# A minibinder interface on a TLDc domain

## Target and site

The target is a TLDc domain-containing protein from Stylonychia lemnae, possibly a single domain of it. The site consists mostly of loops, with a few strand and helix residues.

Target sequence: MEKDRPNYLEFRRLIDFHLEQISSIKTVKNKLLPITGETNLIYKASRDGYTASSFHQKCDNQGPTISFILSEPGQVFGGYTSISWTSPGAYIEDAAAFIFNLTKNSLHNQYQNFEKGVIHNHTNLMIFGRGHDIFINNNCNYDNAYNTCDLGGTYMPPQGLKFRDSQAQEYLAGTYCFKVIEIEVYQVKS

Starting binder: MIELTEKQLEALEELKEVYKELVKQGKMKEFMKKFRDFVEKILGMEWDELSEDINDFKDFFES

The predicted pose of the binder on its target:
């Protein structure tokens, strides 16, 4: 944690900035995250634990949520789903789901494999997309947790990149497989 | 754990030895690519079908 302090401060700054825009009832020019509502913190990995069970205990059946992830390389990224998280294994279509990178200021909407926008498994934390565009596994703060990103399966990669390009795999978290430093999940009530 | 043929199990045991070597070198990214190849080419599964089973494989590699 001490070696990650500058990245953690930037994580806090980015989240607070975007949460303020989400909660604003006024029109915000160039708003990155296309949702509006009151936000309530329901899960924080450093407080509640880095396990699948702690995530589901706090996040299941809570309605729409936006999740923010800080990777060890220092990227701040995440996703929004309008469907409550649950524990049964299932691919869930959620036309409203999107993922993003706040560090790079990019939004990634679904462009294919829409039936697999969000995946629910009791043995993992959050999963977005076929491929999986974002995959956060149990004990996600360990070096060998098997967290991965593979942008382009369901969610649009940056222009000029495609699914399974190394640059697309490294885009969200800074590397293909990574340690998670922090997760914050907010309930979003319109 | 997924039921494996004898040939698939032999390939999995080989992958476990690769895991030990690559993790010792800090090359988790390289291991994950080899693991994905095993799942797709040897097991004939899509990588994203592994979500429920990934921790069983992780436990095997670390045993």
């Amino acid at each position: 944690m001490e070696k990650d302090r500058p990245n953690y401060l930037e994580f806090r700054r980015l989240i607070d900035f975007h949460l303020e825009q989400i909660s604003s009832i006024k029109t915000v020019k160039n708003k990155l995250l296309p949702i509006t509502g009151e936000t309530n913190l329901i899960y924080k990995a450093s407080r509640d634990g880095y396990t699948a069970s702690s995530f589901h205990q706090k996040c299941d059946n809570q309605g729409p949520t936006i999740s923010f992830i800080l990777s060890e390389p220092g990227q701040v990224f995440g996703g929004y789903t309008s469907i409550s998280w649950t524990s049964p294994g299932a691919y869930i279509e959620d036309a409203a789901a999107f993922i993003f990178n706040l560090t790079k200021n990019s939004l990634h909407n679904q462009y294919q494999n829409f039936e697999k926008g969000v995946i629910h498994n009791h043995t993992n934390l959050m999963i977005f997309g076929r491929g999986h565009d974002i995959f956060i596994n149990n004990n996600c703060n360990y070096d060998n947790a098997y967290n991965t990103c593979d942008l382009g399966g369901t969610y649009m990669p940056p222009q000029g990149l495609k699914f399974r390009d190394s640059q697309a795999q490294e885009y969200l978290a800074g590397t293909y497989c990574f340690k998670v430093i922090e997760i914050e999940v907010y309930q979003v009530k319109s | 754990m997924i039921e494996l043929t004898e040939k698939q199990l032999e390939a999995l045991e080989e992958l476990k030895e690769v895991y030990k070597e690559l993790v010792k070198q800090g090359k988790m990214k390289e291991f994950m690519k080899k693991f994905r190849d095993f799942v797709e080419k040897i097991l004939g599964m899509e990588w994203d079908e592994l979500s429920e089973d990934i921790n069983d494989f992780k436990d095997f590699f670390e045993s």

All structures and binding effects described here, however plausible, are computed rather than measured. Each step mutates the template, the best design so far, and is compared with it. The helical binder has 63 residues, so higher residue numbers always denote the target.

## Helices 2 and 3 around the target's Y146 loop

Step 1 combines M28L, E49M and K58E, and the predicted result is a large regression. In the template, M28 of helix 2 rests against target N144, Y146 and C177, K58 of helix 3 lies along N144 to Y146, and E49 has no lasting contact. The variant cannot be placed reliably on the target, and no single mutation can be blamed.

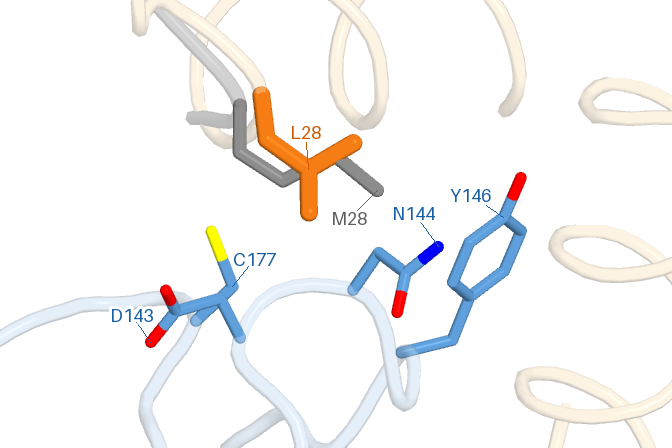
M28L, with the variant overlaid on the earlier pose, near target N144, Y146 and C177; old side chains are gray, new ones orange and target residues blue. Dashes in these pictures mark polar contacts in a single prediction; the text goes by what most predictions agree on, which may be fewer bonds.

Step 2 makes E62Y at the end of helix 3, giving a weaker binder by the model's reckoning. Tyrosine keeps glutamate's hydrogen bond to target N144 and adds packing there. Binder S51 and K58 gain hydrogen bonds, but M32 loses its packing on Y176 and K58 its packing on N144, which may outweigh them.

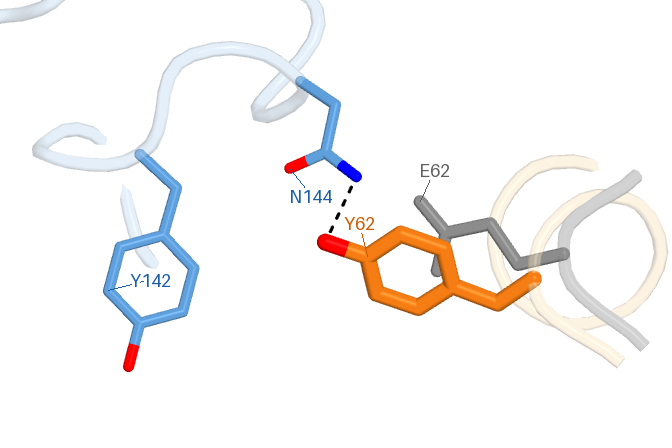
E62Y beside target Y142 and N144.

Step 3 combines K29E, E52P and E62Y, and according to the prediction this variant binds better. Position 29 in helix 2 stays against target Y176 but trades a salt bridge with E170 for a like-charge approach. P52 in helix 3 only grazes N121 and T123, as glutamate did, and Y62 grazes N144. These contacts do not explain the gain. All three mutations enter the template.

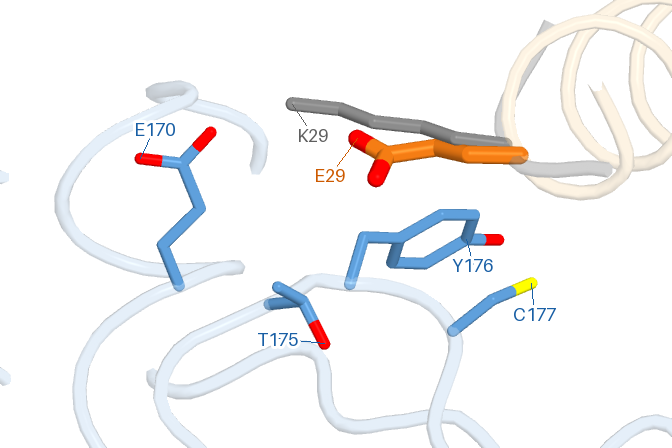
K29E near target E170, Y176 and C177.

Step 4, Y19H in helix 1, is a predicted gain for binding and is carried forward. Tyrosine brushes target N144 and Y146, histidine only Y146. Binder E29 gains hydrogen bonds to the backbone of Y176 and C177, and K58 to that of N144, so the smaller ring may help indirectly by letting the other helices settle.

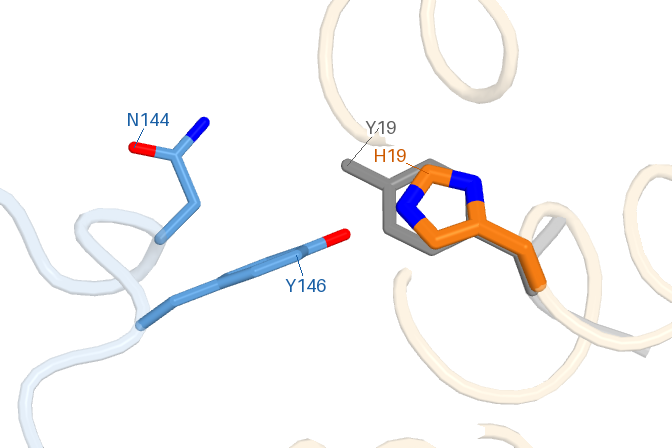
Y19H near target N144 and Y146.

## Helix 2 facing target Y176 and R164

In step 5, K33L is expected to tighten binding. Lysine has no stable partner, whereas leucine packs against target Y176, a flat aromatic surface well suited to a nonpolar side chain. L33 joins the template.

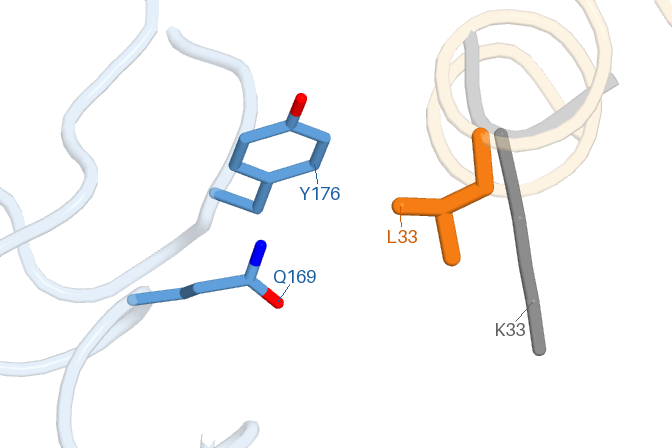
K33L near target Q169 and Y176.

Step 6 combines M32Q, R36G and F61V, a large predicted regression. In the template, M32 packs on target Y146 and C177, R36 lies against R164, and F61 of helix 3 brushes Y146. No reliable bound pose emerges for the variant. Lost nonpolar bulk and a helix-weakening glycine are both plausible causes, but their effects cannot be separated.

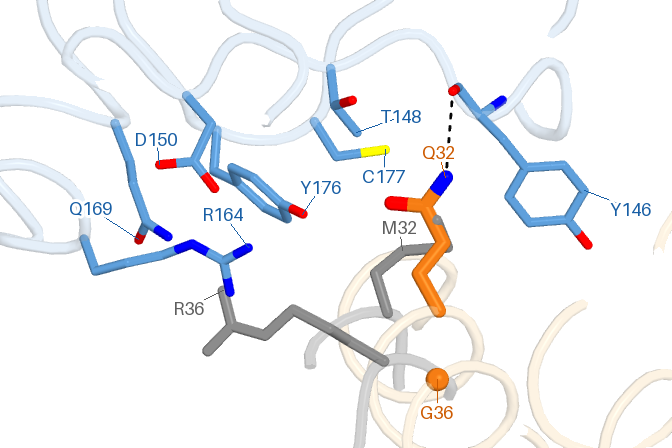
M32Q and R36G among target Y146, D150, R164, Y176 and C177.

Step 7, L33Q, yields a weaker binder in the model. Polar glutamine gives up the packing on target Y176, and a new hydrogen bond from binder Y62 to N144 apparently does not compensate.

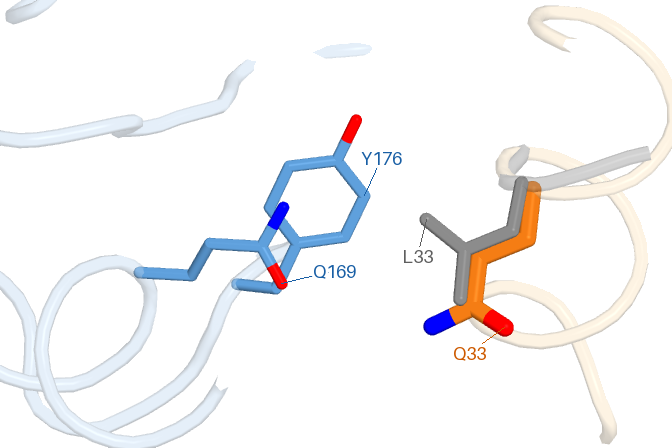
L33Q near target Q169 and Y176.

In step 8, the R36H variant is predicted to bind far worse. Arginine packs against target R164 despite their like charges, as flat guanidinium groups can. The shorter histidine only skims G131, D150, R164 and Y176, while binder E29 loses its hydrogen bonds to the target backbone and D48 its packing on G131. Arginine's reach seems to matter more than the repulsion.

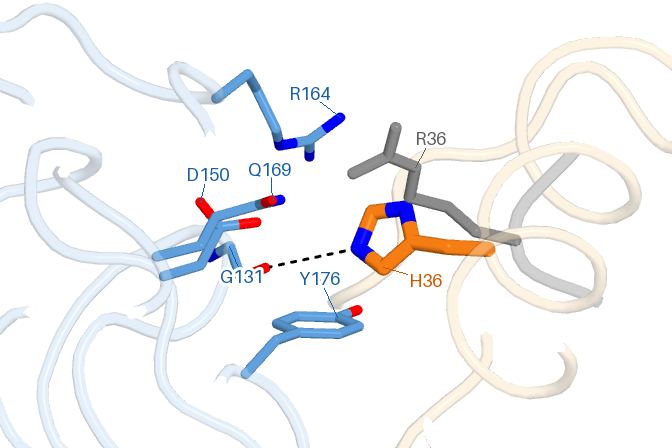
R36H among target G131, D150, R164 and Y176.

## Helix 3 against the target's polar loops

Step 9, N55Y, is a large computed loss for binding. Asparagine hydrogen-bonds to target N137 and the backbone of T123. Tyrosine makes neither bond and leans on N138 instead. Other contacts rearrange, including a new salt bridge from binder R36 to D150, but the ring appears too bulky for this small polar niche.

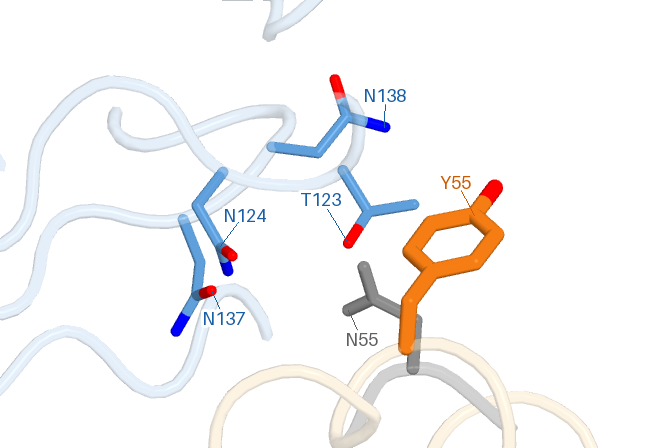
N55Y among target T123, N124, N137 and N138.

In step 10, D48N probably leaves the binder holding far less tightly. Aspartate forms a salt bridge with target K116 and nestles against R130, G131 and H132. Asparagine still makes hydrogen bonds here but loses the salt bridge and the G131 contacts. The two side chains are almost the same size, which points to the negative charge as the key feature.

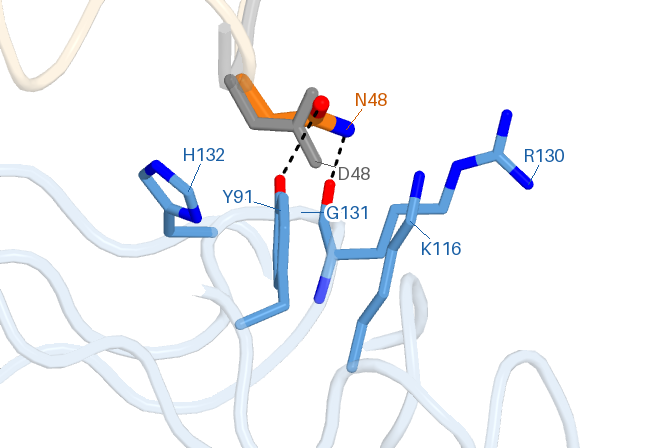
D48N among target Y91, K116, R130, G131 and H132.

## Across both interface helices

Step 11, the reversion E29K, brings essentially no predicted change, and E29 stays. Lysine trades glutamate's hydrogen bonds with the backbone of target Y176 and C177 for a salt bridge with E170 and a hydrogen bond to S166. Both residues pack on Y176, and either charge appears to find partners.

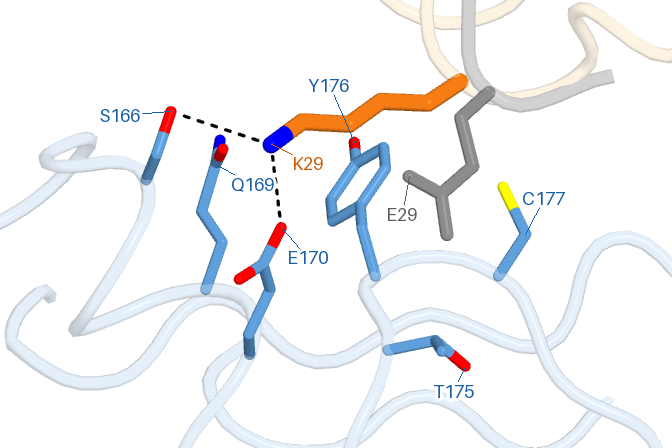
E29K near target S166, E170, Y176 and C177.

Step 12, F35L in helix 2, weakens binding by the model's reckoning. Phenylalanine packs against target Y146, which leucine hardly reaches. The larger aromatic side chain seems needed to fill that space.

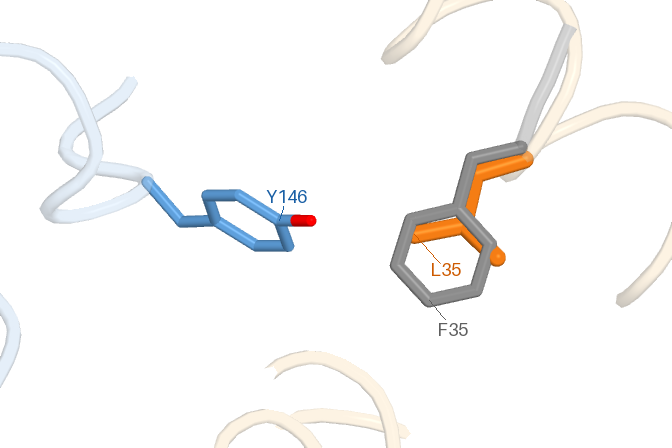
F35L beside target Y146.

In step 13, the S51N variant is predicted to bind worse. Both residues hydrogen-bond to target H132, but serine packs on F135 whereas asparagine shifts onto H132. This part of helix 3 likely fits best with a small side chain.

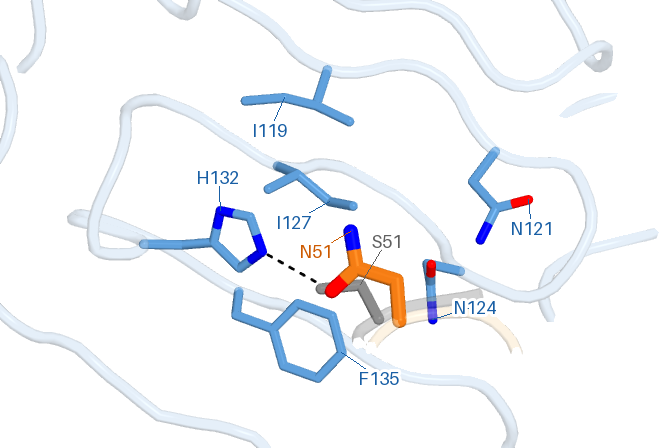
S51N among target N124, I127, H132 and F135.

Step 14, K58R, is roughly binding-neutral in the prediction, and K58 stays. Arginine keeps the packing on target Y146, moves its hydrogen bond from the backbone of N144 to that of N138, and adds a salt bridge with D143. Binder E29 meanwhile loses its hydrogen bonds to the target backbone, so gains and losses may cancel.

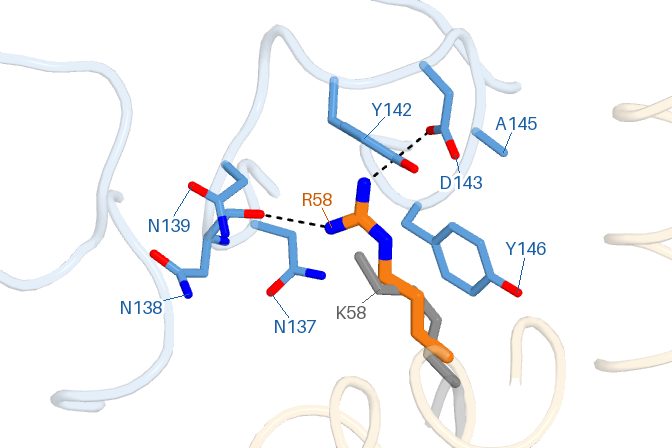
K58R near target N138, D143 and Y146.

In step 15, F61M is expected to loosen binding. Either residue makes only glancing contact with target Y146, but the hydrogen bonds from binder E29 to C177 and from K58 to N144 disappear. Phenylalanine may therefore act by supporting the binder's own shape.

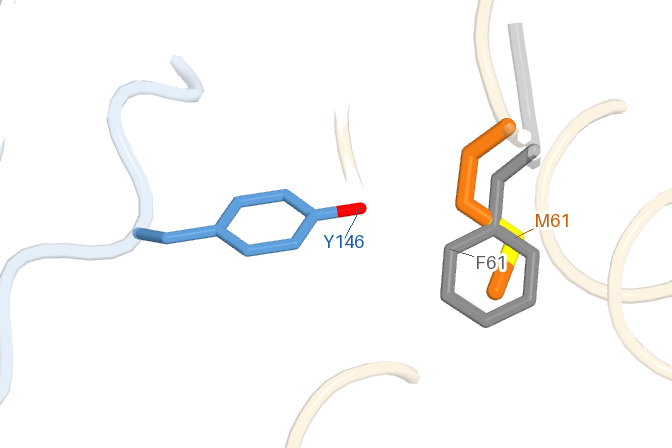
F61M beside target Y146.

Step 16, the reversion P52E, is a predicted regression. Proline now packs against target N121, whereas glutamate only grazes G89, N121 and T123, and binder S51 loses its hydrogen bond to H132. Proline's rigidity may position this stretch of helix 3, and the result suggests that it contributed to the gain in step 3.

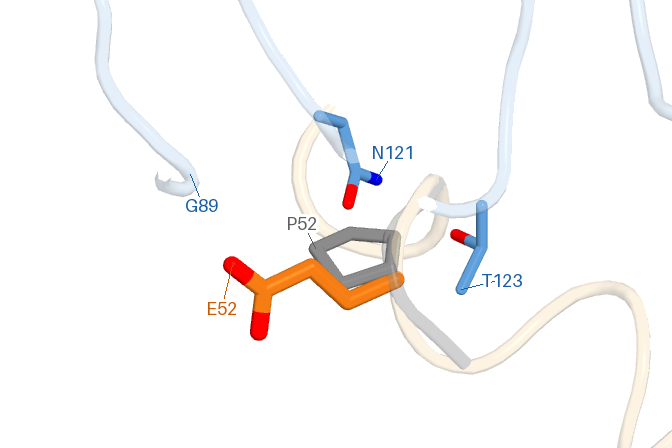
P52E near target G89, N121 and T123.

Step 17, L33R, gives a weaker binder in the model. Arginine still packs on target Y176, and binder R36 and Y62 gain polar contacts with D150 and N144, so the contacts alone do not explain the loss. With lysine and glutamine also trailing leucine, the position appears to prefer nonpolar character.

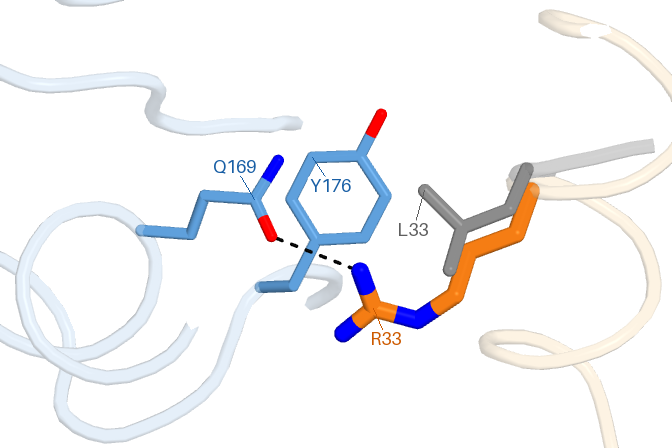
L33R near target Q169 and Y176.

## The final design

The best design is the template from step 5, carrying Y19H, K29E, K33L, E52P and E62Y. It is predicted to bind far better than the starting design, with a confidently modelled interface.

Final binder: MIELTEKQLEALEELKEVHKELVKQGKMEEFMLKFRDFVEKILGMEWDELSPDINDFKDFFYS

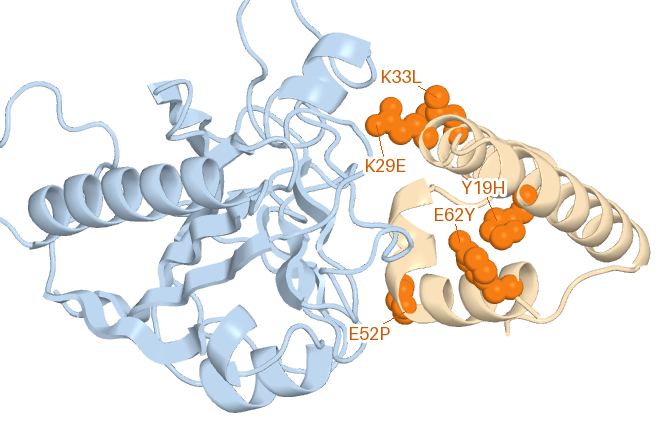
The final complex, with the target pale blue, the binder pale orange and the side chains that differ from the start as orange spheres.

## What the target wants

The predictions favor nonpolar cover for two target tyrosines. Binder M28, M32, F35 and I54 gather on Y146, with phenylalanine preferred to leucine at 35, and L33 covers Y176. The methionines were changed only in combinations and I54 never, so their importance is inferred from contacts.

Among polar positions, the predictions most strongly favor aspartate at 48 for target K116, asparagine at 55 for T123 and N137, and arginine at 36 against R164. They also prefer a small serine at 51, proline at 52, and histidine at 19 and phenylalanine at 61 on the periphery. Position 29 accepts glutamate or lysine, and 58 accepts lysine or arginine. Y62 has no demonstrated benefit of its own.

The changes to avoid, by these predictions, are neutralizing 48, shortening 35 or 36, enlarging 51 or 55, and placing a polar or charged side chain at 33.